Tuning a minibinder against an archaeal winged helix-turn-helix regulator

A surface rich in lysine, arginine and histidine is an awkward thing to bind. Its side chains are polar and often flexible, and they give up their water only at a cost, which a binder has to repay with well-placed charges, hydrogen bonds and close packing. That is the problem posed by this site on a winged helix-turn-helix transcriptional regulator from Archaea. All structures and effects on binding described here are predicted by computer, and none has been measured.

The target sequence, which may be one domain of the protein, is: MSSFSGLPKFVTSSEVRRKLLGHLAKEAMTPTELASIEKKHISHVSRALAELKAQGLVEPVFAQSREKYYRATHHGLSLYQSVLNSPK

The starting design, a 91-residue minibinder, is: SLERIRILKQQLAEVNAILDPNYAQVDPLDKQIDELEEQAAGASGEEAARLAAEIARLQAQINKIYDPMDPYFRLHMKLDDEIDRLEAALQ

Predicted starting complex, target first:
């Protein structure tokens, strides 16, 4: 149901997923902002956001902006905090 | 409407099928970058520079795979945005 036991490894096995979740745990950001911060191709970031969203770790924030913002969900925040307390 | 959401989700699935082979090409390169970044965190000047150069080379390979797929990524984002908007309107 809610606890997919592989979710911490899903996050820690990809630096892109882990770093994006970390940024979105702190504030809502657009894919363009995330790509700029992480110096990654926008498609790389867009894929990682789609993967995180599919697992319920991030969600869209609806605004009147041209580009959709994302933020960490409650589950995403909890998982990220759990990952922070684990050895890398 | 529910019918429009269904149609858009089918279109999204078709776009994902086009993107999947590119994801398969990128995944091992991205994993190599992750491993090199971990090594670089503990490396000294010359070794750190060598690792940074290899990471940059791998990133360039990933960019060459993703660049031609940009129209499909844009379409995926557009479909995903519309689905999200329609589903939010149902709540």
């Amino acid at each position: 149901m809610s606890s997919f036991s592989g979710l911490p490894k899903f996050v820690t096995s990809s630096e892109v997923r882990r770093k994006l979740l970390g940024h979105l745990a702190k504030e809502a950001m657009t894919p363009t902002e995330l790509a700029s911060i992480e110096k990654k191709h926008i498609s790389h970031v867009s894929r990682a956001l789609a993967e995180l969203k599919a697992q319920g770790l991030v969600e869209p924030v609806f605004a009147q902006s041209r580009e959709k913002y994302y933020r960490a969900t409650h589950h995403g925040l909890s998982l990220y905090q759990s990952v922070l307390n684990s050895p890398k | 409407s529910l019918e429009r959401i269904r149609i858009l989700k089918q279109q999204l699935a078709e776009v994902n099928a086009i993107l999947d082979p590119n994801y398969a090409q990128v995944d091992p390169l991205d994993k190599q970058i992750d491993e090199l970044e971990e090594q670089a965190a503990g490396a000294s000047g010359e070794e750190a520079a060598r690792l940074a150069a290899e990471i940059a080379r791998l990133q360039a390979q990933i960019n060459k795979i993703y660049d031609p797929m940009d129209p499909y990524f844009r379409l995926h984002m557009k479909l995903d945005d519309e689905i999200d908007r329609l589903e939010a309107a149902l709540q």

The binder meets the target with two helices. From helix 1, Tyr23 and Asp27 engage the target's Arg47, while Asp30 and Asp34 reach its His44 and Glu15. From helix 2, Asn63, Tyr66, Asp67 and Phe73 gather around the target's His41, Ser43 and His44. Further along, Asp80, Asp81 and Asp84 face the target's Lys53 and Lys68, and Ala88 rests on its Phe62. Each step makes substitutions in the binder and is compared with the baseline, the best design up to that point.

The first step, His76Tyr, leaves predicted affinity about the same. On helix 2, the histidine only grazes the target's Ala50, whereas the longer tyrosine packs against it, and the binder's Arg85 also comes to lie on the target's Phe62. The extra contact brings no clear benefit, so the starting design remains the baseline.

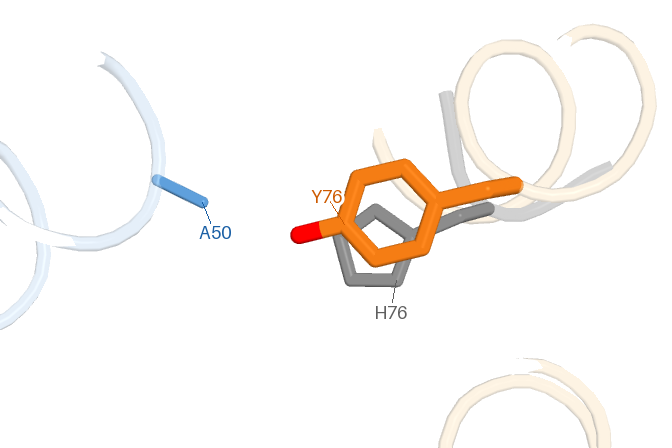
His76Tyr beside the target's Ala50, with the old side chain in gray, the new one in orange and the target in blue. Here and below, any dashes link polar atoms that lie close in one sampled model; the description keeps to bonds found in a majority of the models.

Asp20Ala is predicted to strengthen binding. Neither side chain at this helix 1 position keeps up a contact with the target, so the interface offers no direct explanation. Alanine favors a helix much more than aspartate does, and it may steady the binder's own fold. This design becomes the baseline.

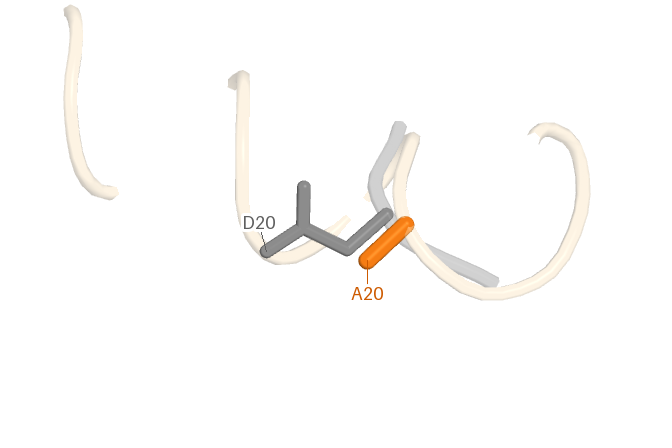
Asp20Ala, with no target residue near enough to be drawn.

With Tyr23Arg, predicted affinity is much lower. The tyrosine ring packs against the target's Arg47, and the variant cannot be placed on the target with any confidence. A likely cause is that a neutral partner for Arg47 has become a positive charge that repels it. Tyr23 stays.

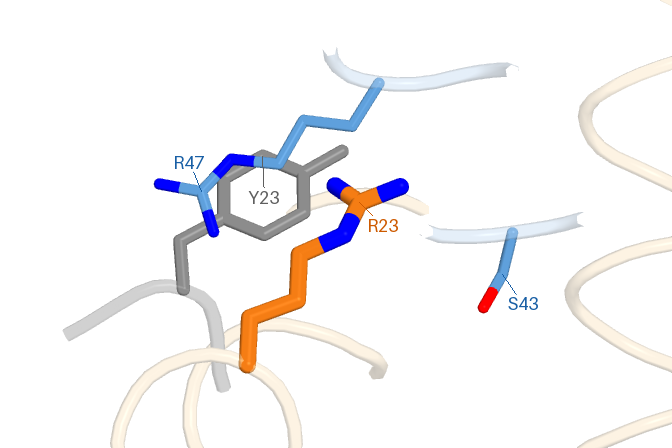
Tyr23Arg with the target's Ser43 and Arg47.

Asp30Glu + Tyr66Glu is less likely to bind, by the model. Asp30 hydrogen-bonds to the target's His44, but the longer Glu30 forms a salt bridge with its Lys40 instead. Tyr66 lies across the target's His41, Ser43 and His44, whereas Glu66 offers only a hydrogen bond to His44. The binder shifts, gaining polar contacts with the target's Lys40 and Tyr70 while losing its hold on His41 and its hydrogen bond to the Glu15 backbone. The new polar contacts apparently do not make up for what is lost, and the pair is dropped.

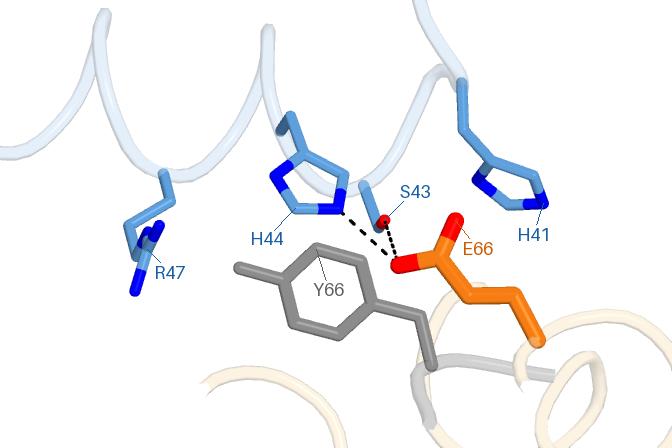
Tyr66Glu with the target's His41, Ser43, His44 and Arg47.

Asp81Asn + Asp84Pro is predicted to weaken binding. Asn81 still packs on the target's Lys68 and finds a hydrogen bond to its Tyr70, but it lacks the charge for the old salt bridge. Asp84 pairs with the target's Lys53 and Lys68 and packs on Pro60 and Phe62, while Pro84 merely brushes Lys53 and Phe62. The binder's Asp80 also loses its bridge to Lys68. Lost charge pairing is a plausible cause, as is the strain of a proline in a helix. Neither substitution is kept.

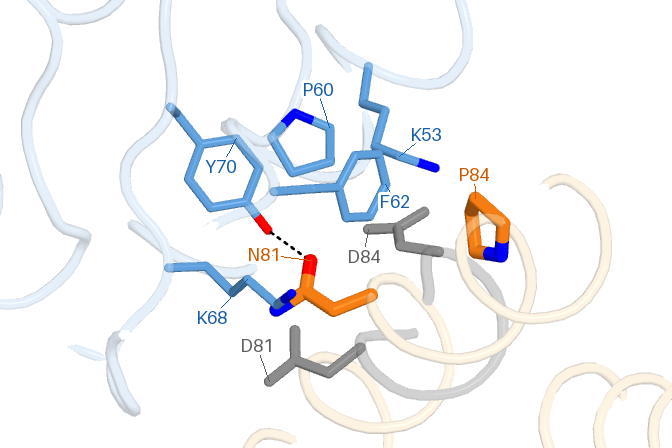
Asp81Asn + Asp84Pro with the target's Lys53, Pro60, Phe62, Lys68 and Tyr70.

For Asp67Thr + Asp84Arg, predicted affinity is far lower, and no reliable complex emerges. Asp67 hydrogen-bonds to the target's His41, which threonine may be unable to reach. Arg84 puts a positive charge where aspartate bridged two target lysines. Repulsion there seems likely, though the two effects cannot be separated, and the baseline stands.

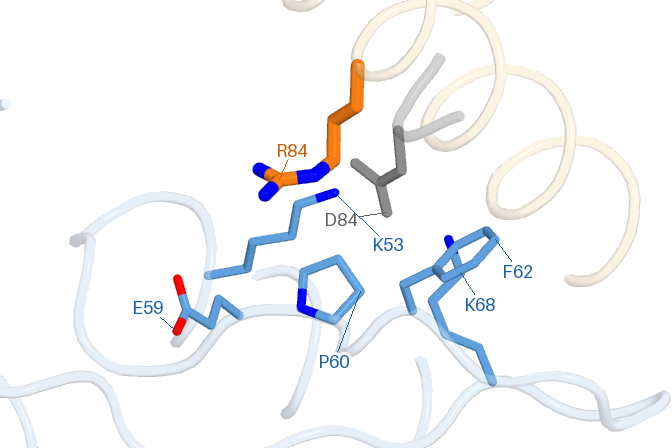
Asp84Arg with the target's Lys53, Glu59, Pro60, Phe62 and Lys68.

Tyr23His + Ala41Lys makes no appreciable difference to predicted binding. His23 packs on the target's Arg47 as the tyrosine does, and the binder's position 41 has no lasting target contact as either alanine or lysine. A smaller, mostly neutral ring evidently can serve at position 23, but with no gain the pair is not adopted.

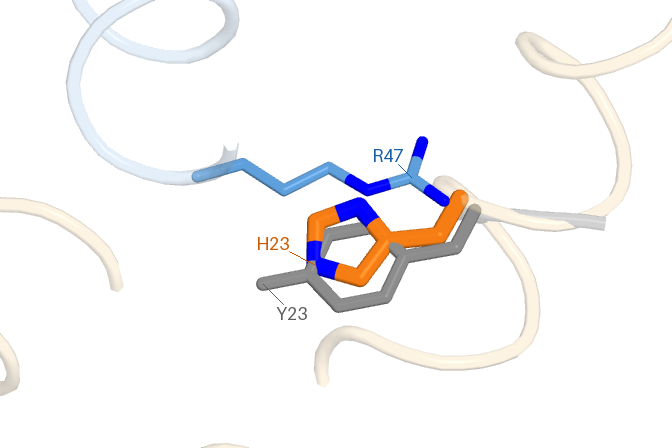
Tyr23His next to the target's Arg47.

Val26Asn + Asp30Trp is much less likely to bind, by the model, which finds no dependable position for it. In the baseline, Val26 lightly touches the target's Arg47 and Asp30 hydrogen-bonds to its His44. A bulky indole may not fit where the small aspartate sat, and asparagine may also unsettle helix 1. Both substitutions are discarded.

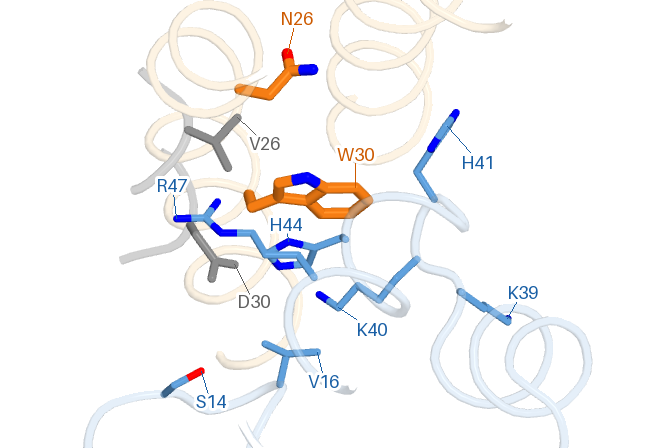
Val26Asn + Asp30Trp with target residues including Lys40, His41, His44 and Arg47.

Ile62Tyr + Asp81Gln is predicted to weaken binding greatly. Ile62 hardly reaches the target's His44, whereas Tyr62 packs on His41 and hydrogen-bonds to the His41 backbone and to His44. Meanwhile the binder's Asp30 and Asp34 give up their hydrogen bonds for salt bridges with the target's Lys40, and its Asn63 leaves His41. Gln81 still packs on the target's Lys68 but loses the salt bridge. The tyrosine may win its contacts at its neighbors' expense, or the missing charge may be to blame. Either way, the pair is set aside.

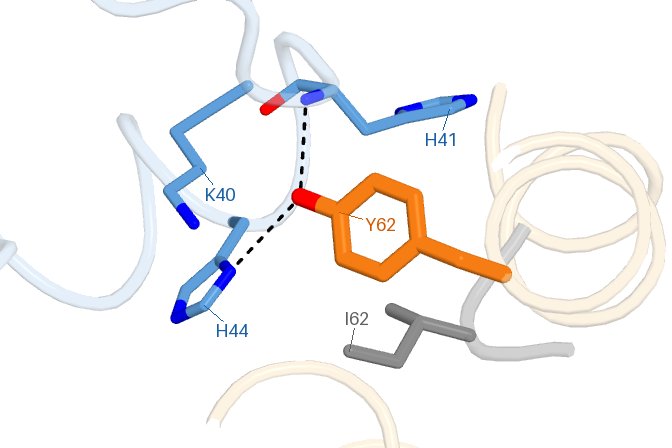
Ile62Tyr with the target's Lys40, His41 and His44.

Predicted affinity is also far lower for Ile62Val + Tyr66Leu, whose placement on the target is uncertain. Valine trims a side chain that has little contact to lose. Leucine, however, replaces the ring spread over the target's His41, Ser43 and His44, and it has neither a flat face nor a hydroxyl. That makes position 66 the likelier cause, and the baseline is unchanged.

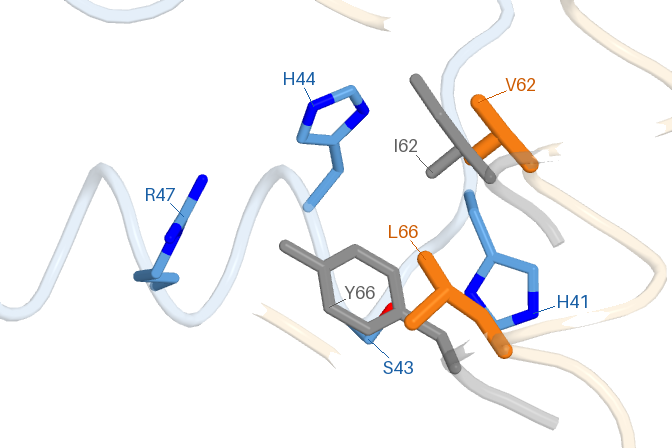
Ile62Val + Tyr66Leu with the target's His41, Ser43, His44 and Arg47.

Asp80His + Asp84Glu is predicted to weaken binding sharply, and it yields no trustworthy complex. Both aspartates form salt bridges with the target's Lys53 and Lys68. Histidine removes one negative charge, while glutamate keeps the other but extends it by a methylene group. These lysines may require both the charge and its exact placement, although this pair cannot show which matters more. The aspartates stay.

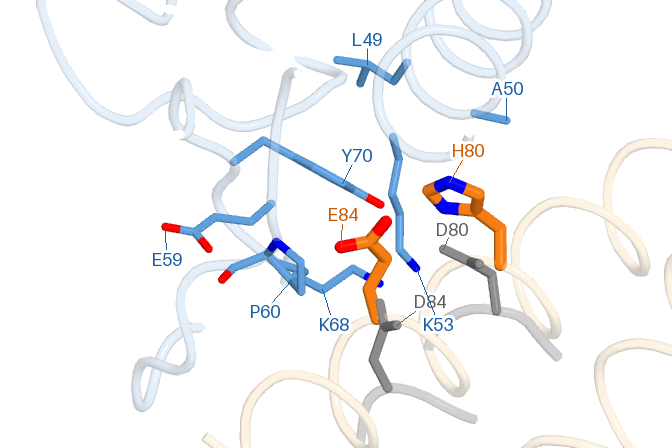
Asp80His + Asp84Glu laid onto the earlier design's pose, with target residues including Lys53, Pro60, Lys68 and Tyr70.

Tyr23Gln + Phe73Leu is far less likely to bind, by the model. Two aromatic rings go at once, Tyr23 from the target's Arg47 and Phe73 from its Ser43, and the variant has no well-defined place on the target. Since histidine is tolerated at position 23, tyrosine itself is not required there. The flexible glutamine may pack poorly, or leucine may fail to replace the phenylalanine. Neither is carried forward.

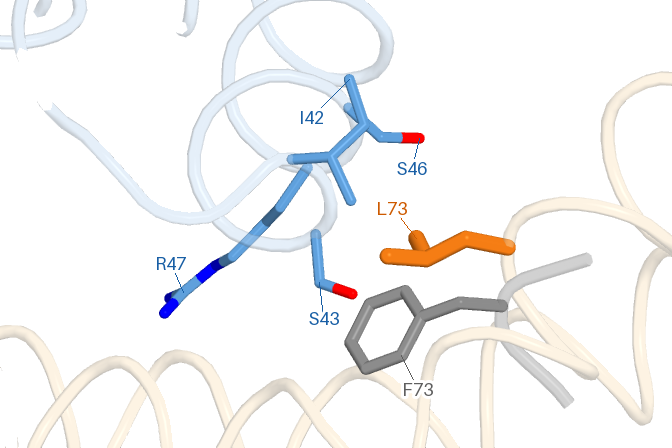
Phe73Leu laid onto the earlier design's pose, with the target's Ile42, Ser43, Ser46 and Arg47.

With Ile33Met + Tyr66Ala, predicted affinity is again much lower and the complex cannot be modelled confidently. Ile33 only skims the target's Lys40, but alanine at position 66 removes the whole ring that covers its His41, Ser43 and His44. Glutamate, leucine and alanine here have each accompanied a loss, which points to the tyrosine even though each came with another substitution. The baseline holds.

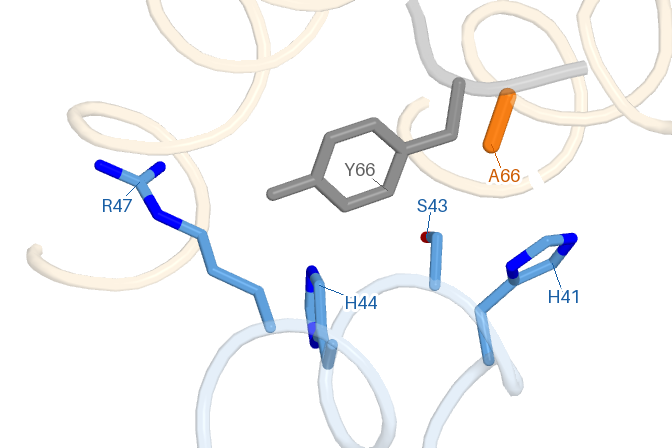
Tyr66Ala with the target's His41, Ser43, His44 and Arg47.

Glu37Val + Gln59Met is predicted to weaken binding severely, leaving no convincing arrangement of the two proteins. In the baseline, Glu37 forms salt bridges with the target's Lys19 and Lys40, and Gln59 sits at the fringe of its Lys40, His41 and His44. Two greasy side chains probably suit this polar patch poorly, and valine cannot pair with a lysine. The pair is rejected.

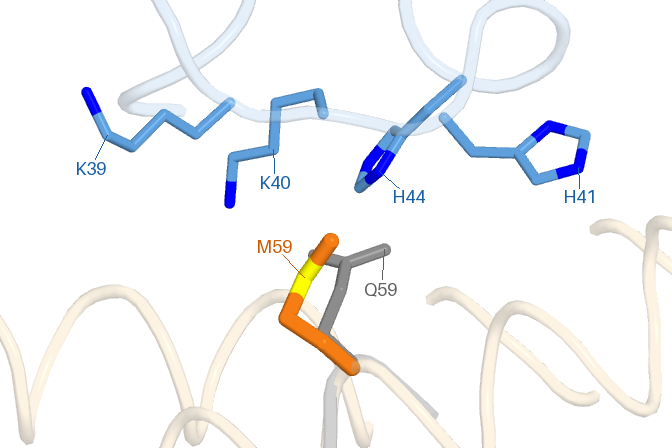
Gln59Met laid onto the earlier design's pose, with the target's Lys39, Lys40, His41 and His44.

Asp34His + Ala88Met gives a lower predicted affinity. Asp34 packs on the target's Glu15 and hydrogen-bonds to its backbone, whereas His34 turns to the backbone of Thr12 and packs on Ser13. The binder's Glu37 now lies close to the like charge of the target's Glu15. Met88 packs on the target's Phe62 as alanine does, so the rearrangement around position 34 looks the more probable cause. Both substitutions are left behind.

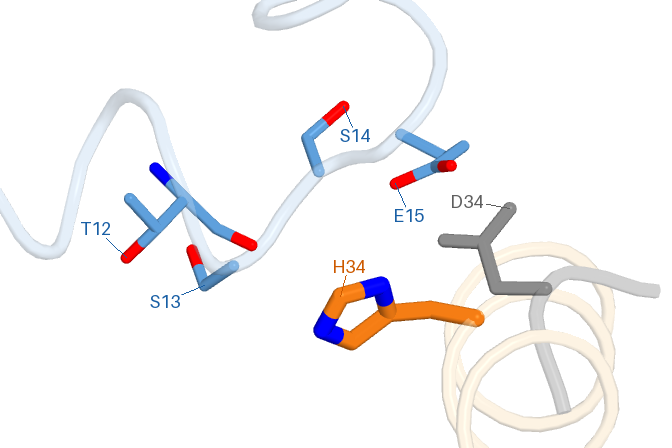
Asp34His with the target's Thr12, Ser13, Ser14 and Glu15.

Tyr23Asn + Ala88Phe gives a higher predicted affinity. Asn23 keeps the packing on the target's Arg47 and adds a backbone hydrogen bond with it. Phe88 packs on the target's Phe62, offering an aromatic ring where there was only a methyl group. Either substitution could account for the gain, which comes even though the binder's Asp30 loses its hydrogen bond to the target's His44. The pair enters the baseline.

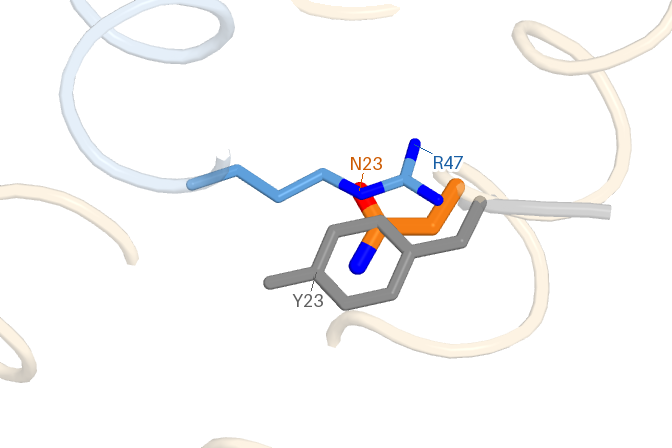
Tyr23Asn next to the target's Arg47.

Glu14Ala + Asn22Ala is more likely to bind, by the model. Neither helix 1 position has a persistent target contact, before or after. Elsewhere, the binder's Phe73 gains packing on the target's Arg47, and its Asp80 loses the salt bridge to Lys68. As with Asp20Ala, the effect seems indirect, perhaps through a firmer helix. This design is the new baseline.

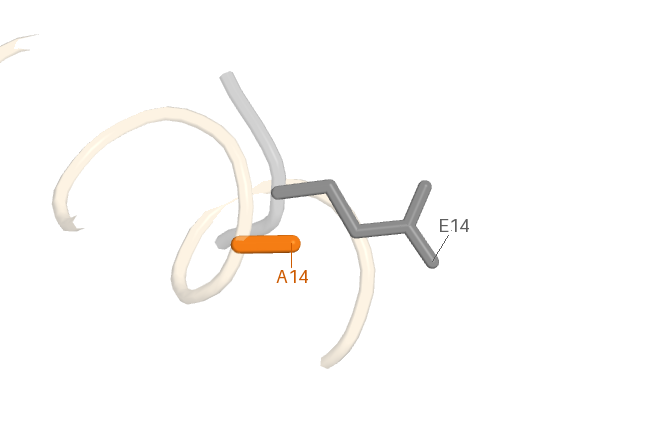
Glu14Ala, with no target residue within drawing range.

His76Tyr, tried on this baseline, leaves predicted affinity essentially level. Tyrosine again turns a glancing touch on the target's Ala50 into packing. The binder's Met77 also packs on the target's Tyr70, and Asp80 regains its bridge to Lys68. Added contacts once more fail to bring a clear gain, so His76 stays.

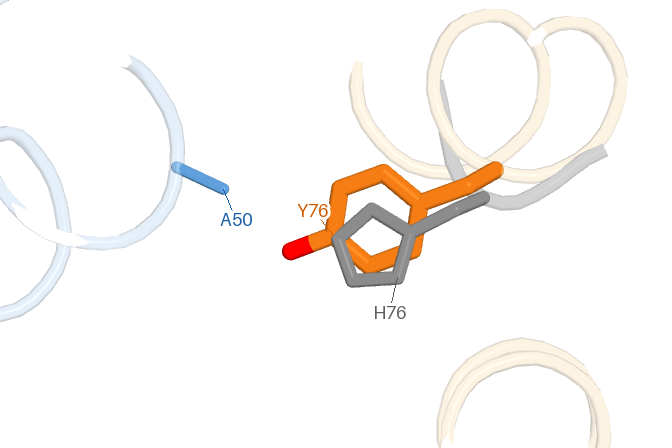
His76Tyr beside the target's Ala50.

Gln39Arg + Asp70Leu is much less likely to bind, by the model, and no credible complex is found. Gln39 has no steady partner on the target, but the binder's Asp70 hydrogen-bonds to the target's Ser43. Leucine cannot satisfy that hydroxyl, and arginine adds positive charge to a binder approaching a basic surface. Either could contribute, and the pair is not kept.

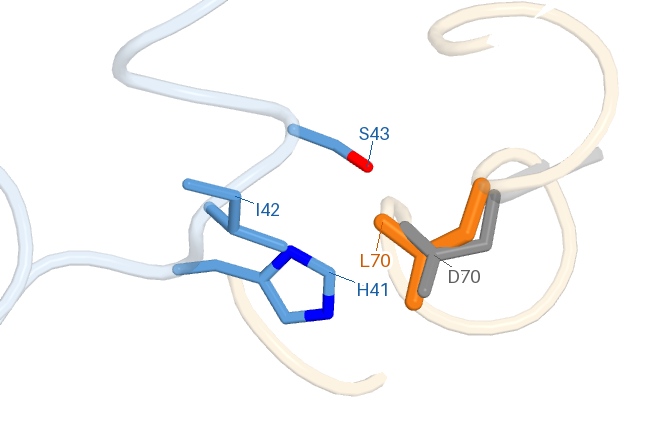
Asp70Leu laid onto the earlier design's pose, with the target's His41, Ile42 and Ser43.

The best design overall carries Glu14Ala + Asp20Ala + Asn22Ala + Tyr23Asn + Ala88Phe. Its predicted affinity is far higher than that of the starting design, and its interface is modelled with confidence.

Its sequence is: SLERIRILKQQLAAVNAILAPANAQVDPLDKQIDELEEQAAGASGEEAARLAAEIARLQAQINKIYDPMDPYFRLHMKLDDEIDRLEFALQ

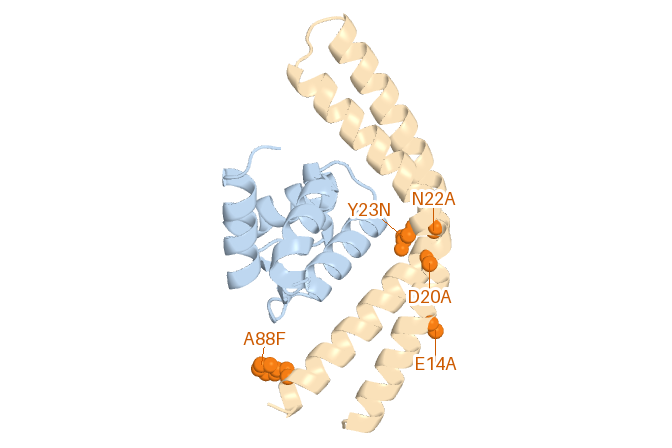
The whole final complex, with the target in pale blue, the binder in pale orange and side chains that differ from the start as orange spheres.

Against this target, the predictions favor short acidic side chains around an aromatic center. The binder's Asp80, Asp81 and Asp84 pair with the target's Lys53 and Lys68, its Asp27 with Arg47, and its Glu37 with Lys19. The binder's Asp34, Asp67 and Asp70 hydrogen-bond to the target's Glu15 backbone, His41 and Ser43, respectively. At the center, Tyr66 covers the target's His41, Ser43 and His44 and hydrogen-bonds to Arg47. Beside it, Phe73 packs on the target's Ser43 and Arg47, and Met77 on its Pro31 and Ser46.

Binder position 23 does well with a neutral side chain that packs on the target's Arg47, such as asparagine, tyrosine or histidine, although glutamine appears in a design with a large predicted loss. Phenylalanine is accepted at position 88, but its contact with the target's Phe62 is not among those that persist in the final model. Away from the interface, the predictions favor alanine at positions 14, 20 and 22.

They disfavor positive charge facing the target's arginine and lysines, removal of the central rings, replacement of the interface acids, and extra bulk at positions 30 and 62. Most of that evidence comes from paired substitutions, so it is firmer for regions than for single residues. Throughout, a new contact is a poor guide to predicted affinity unless the contacts around it are considered too.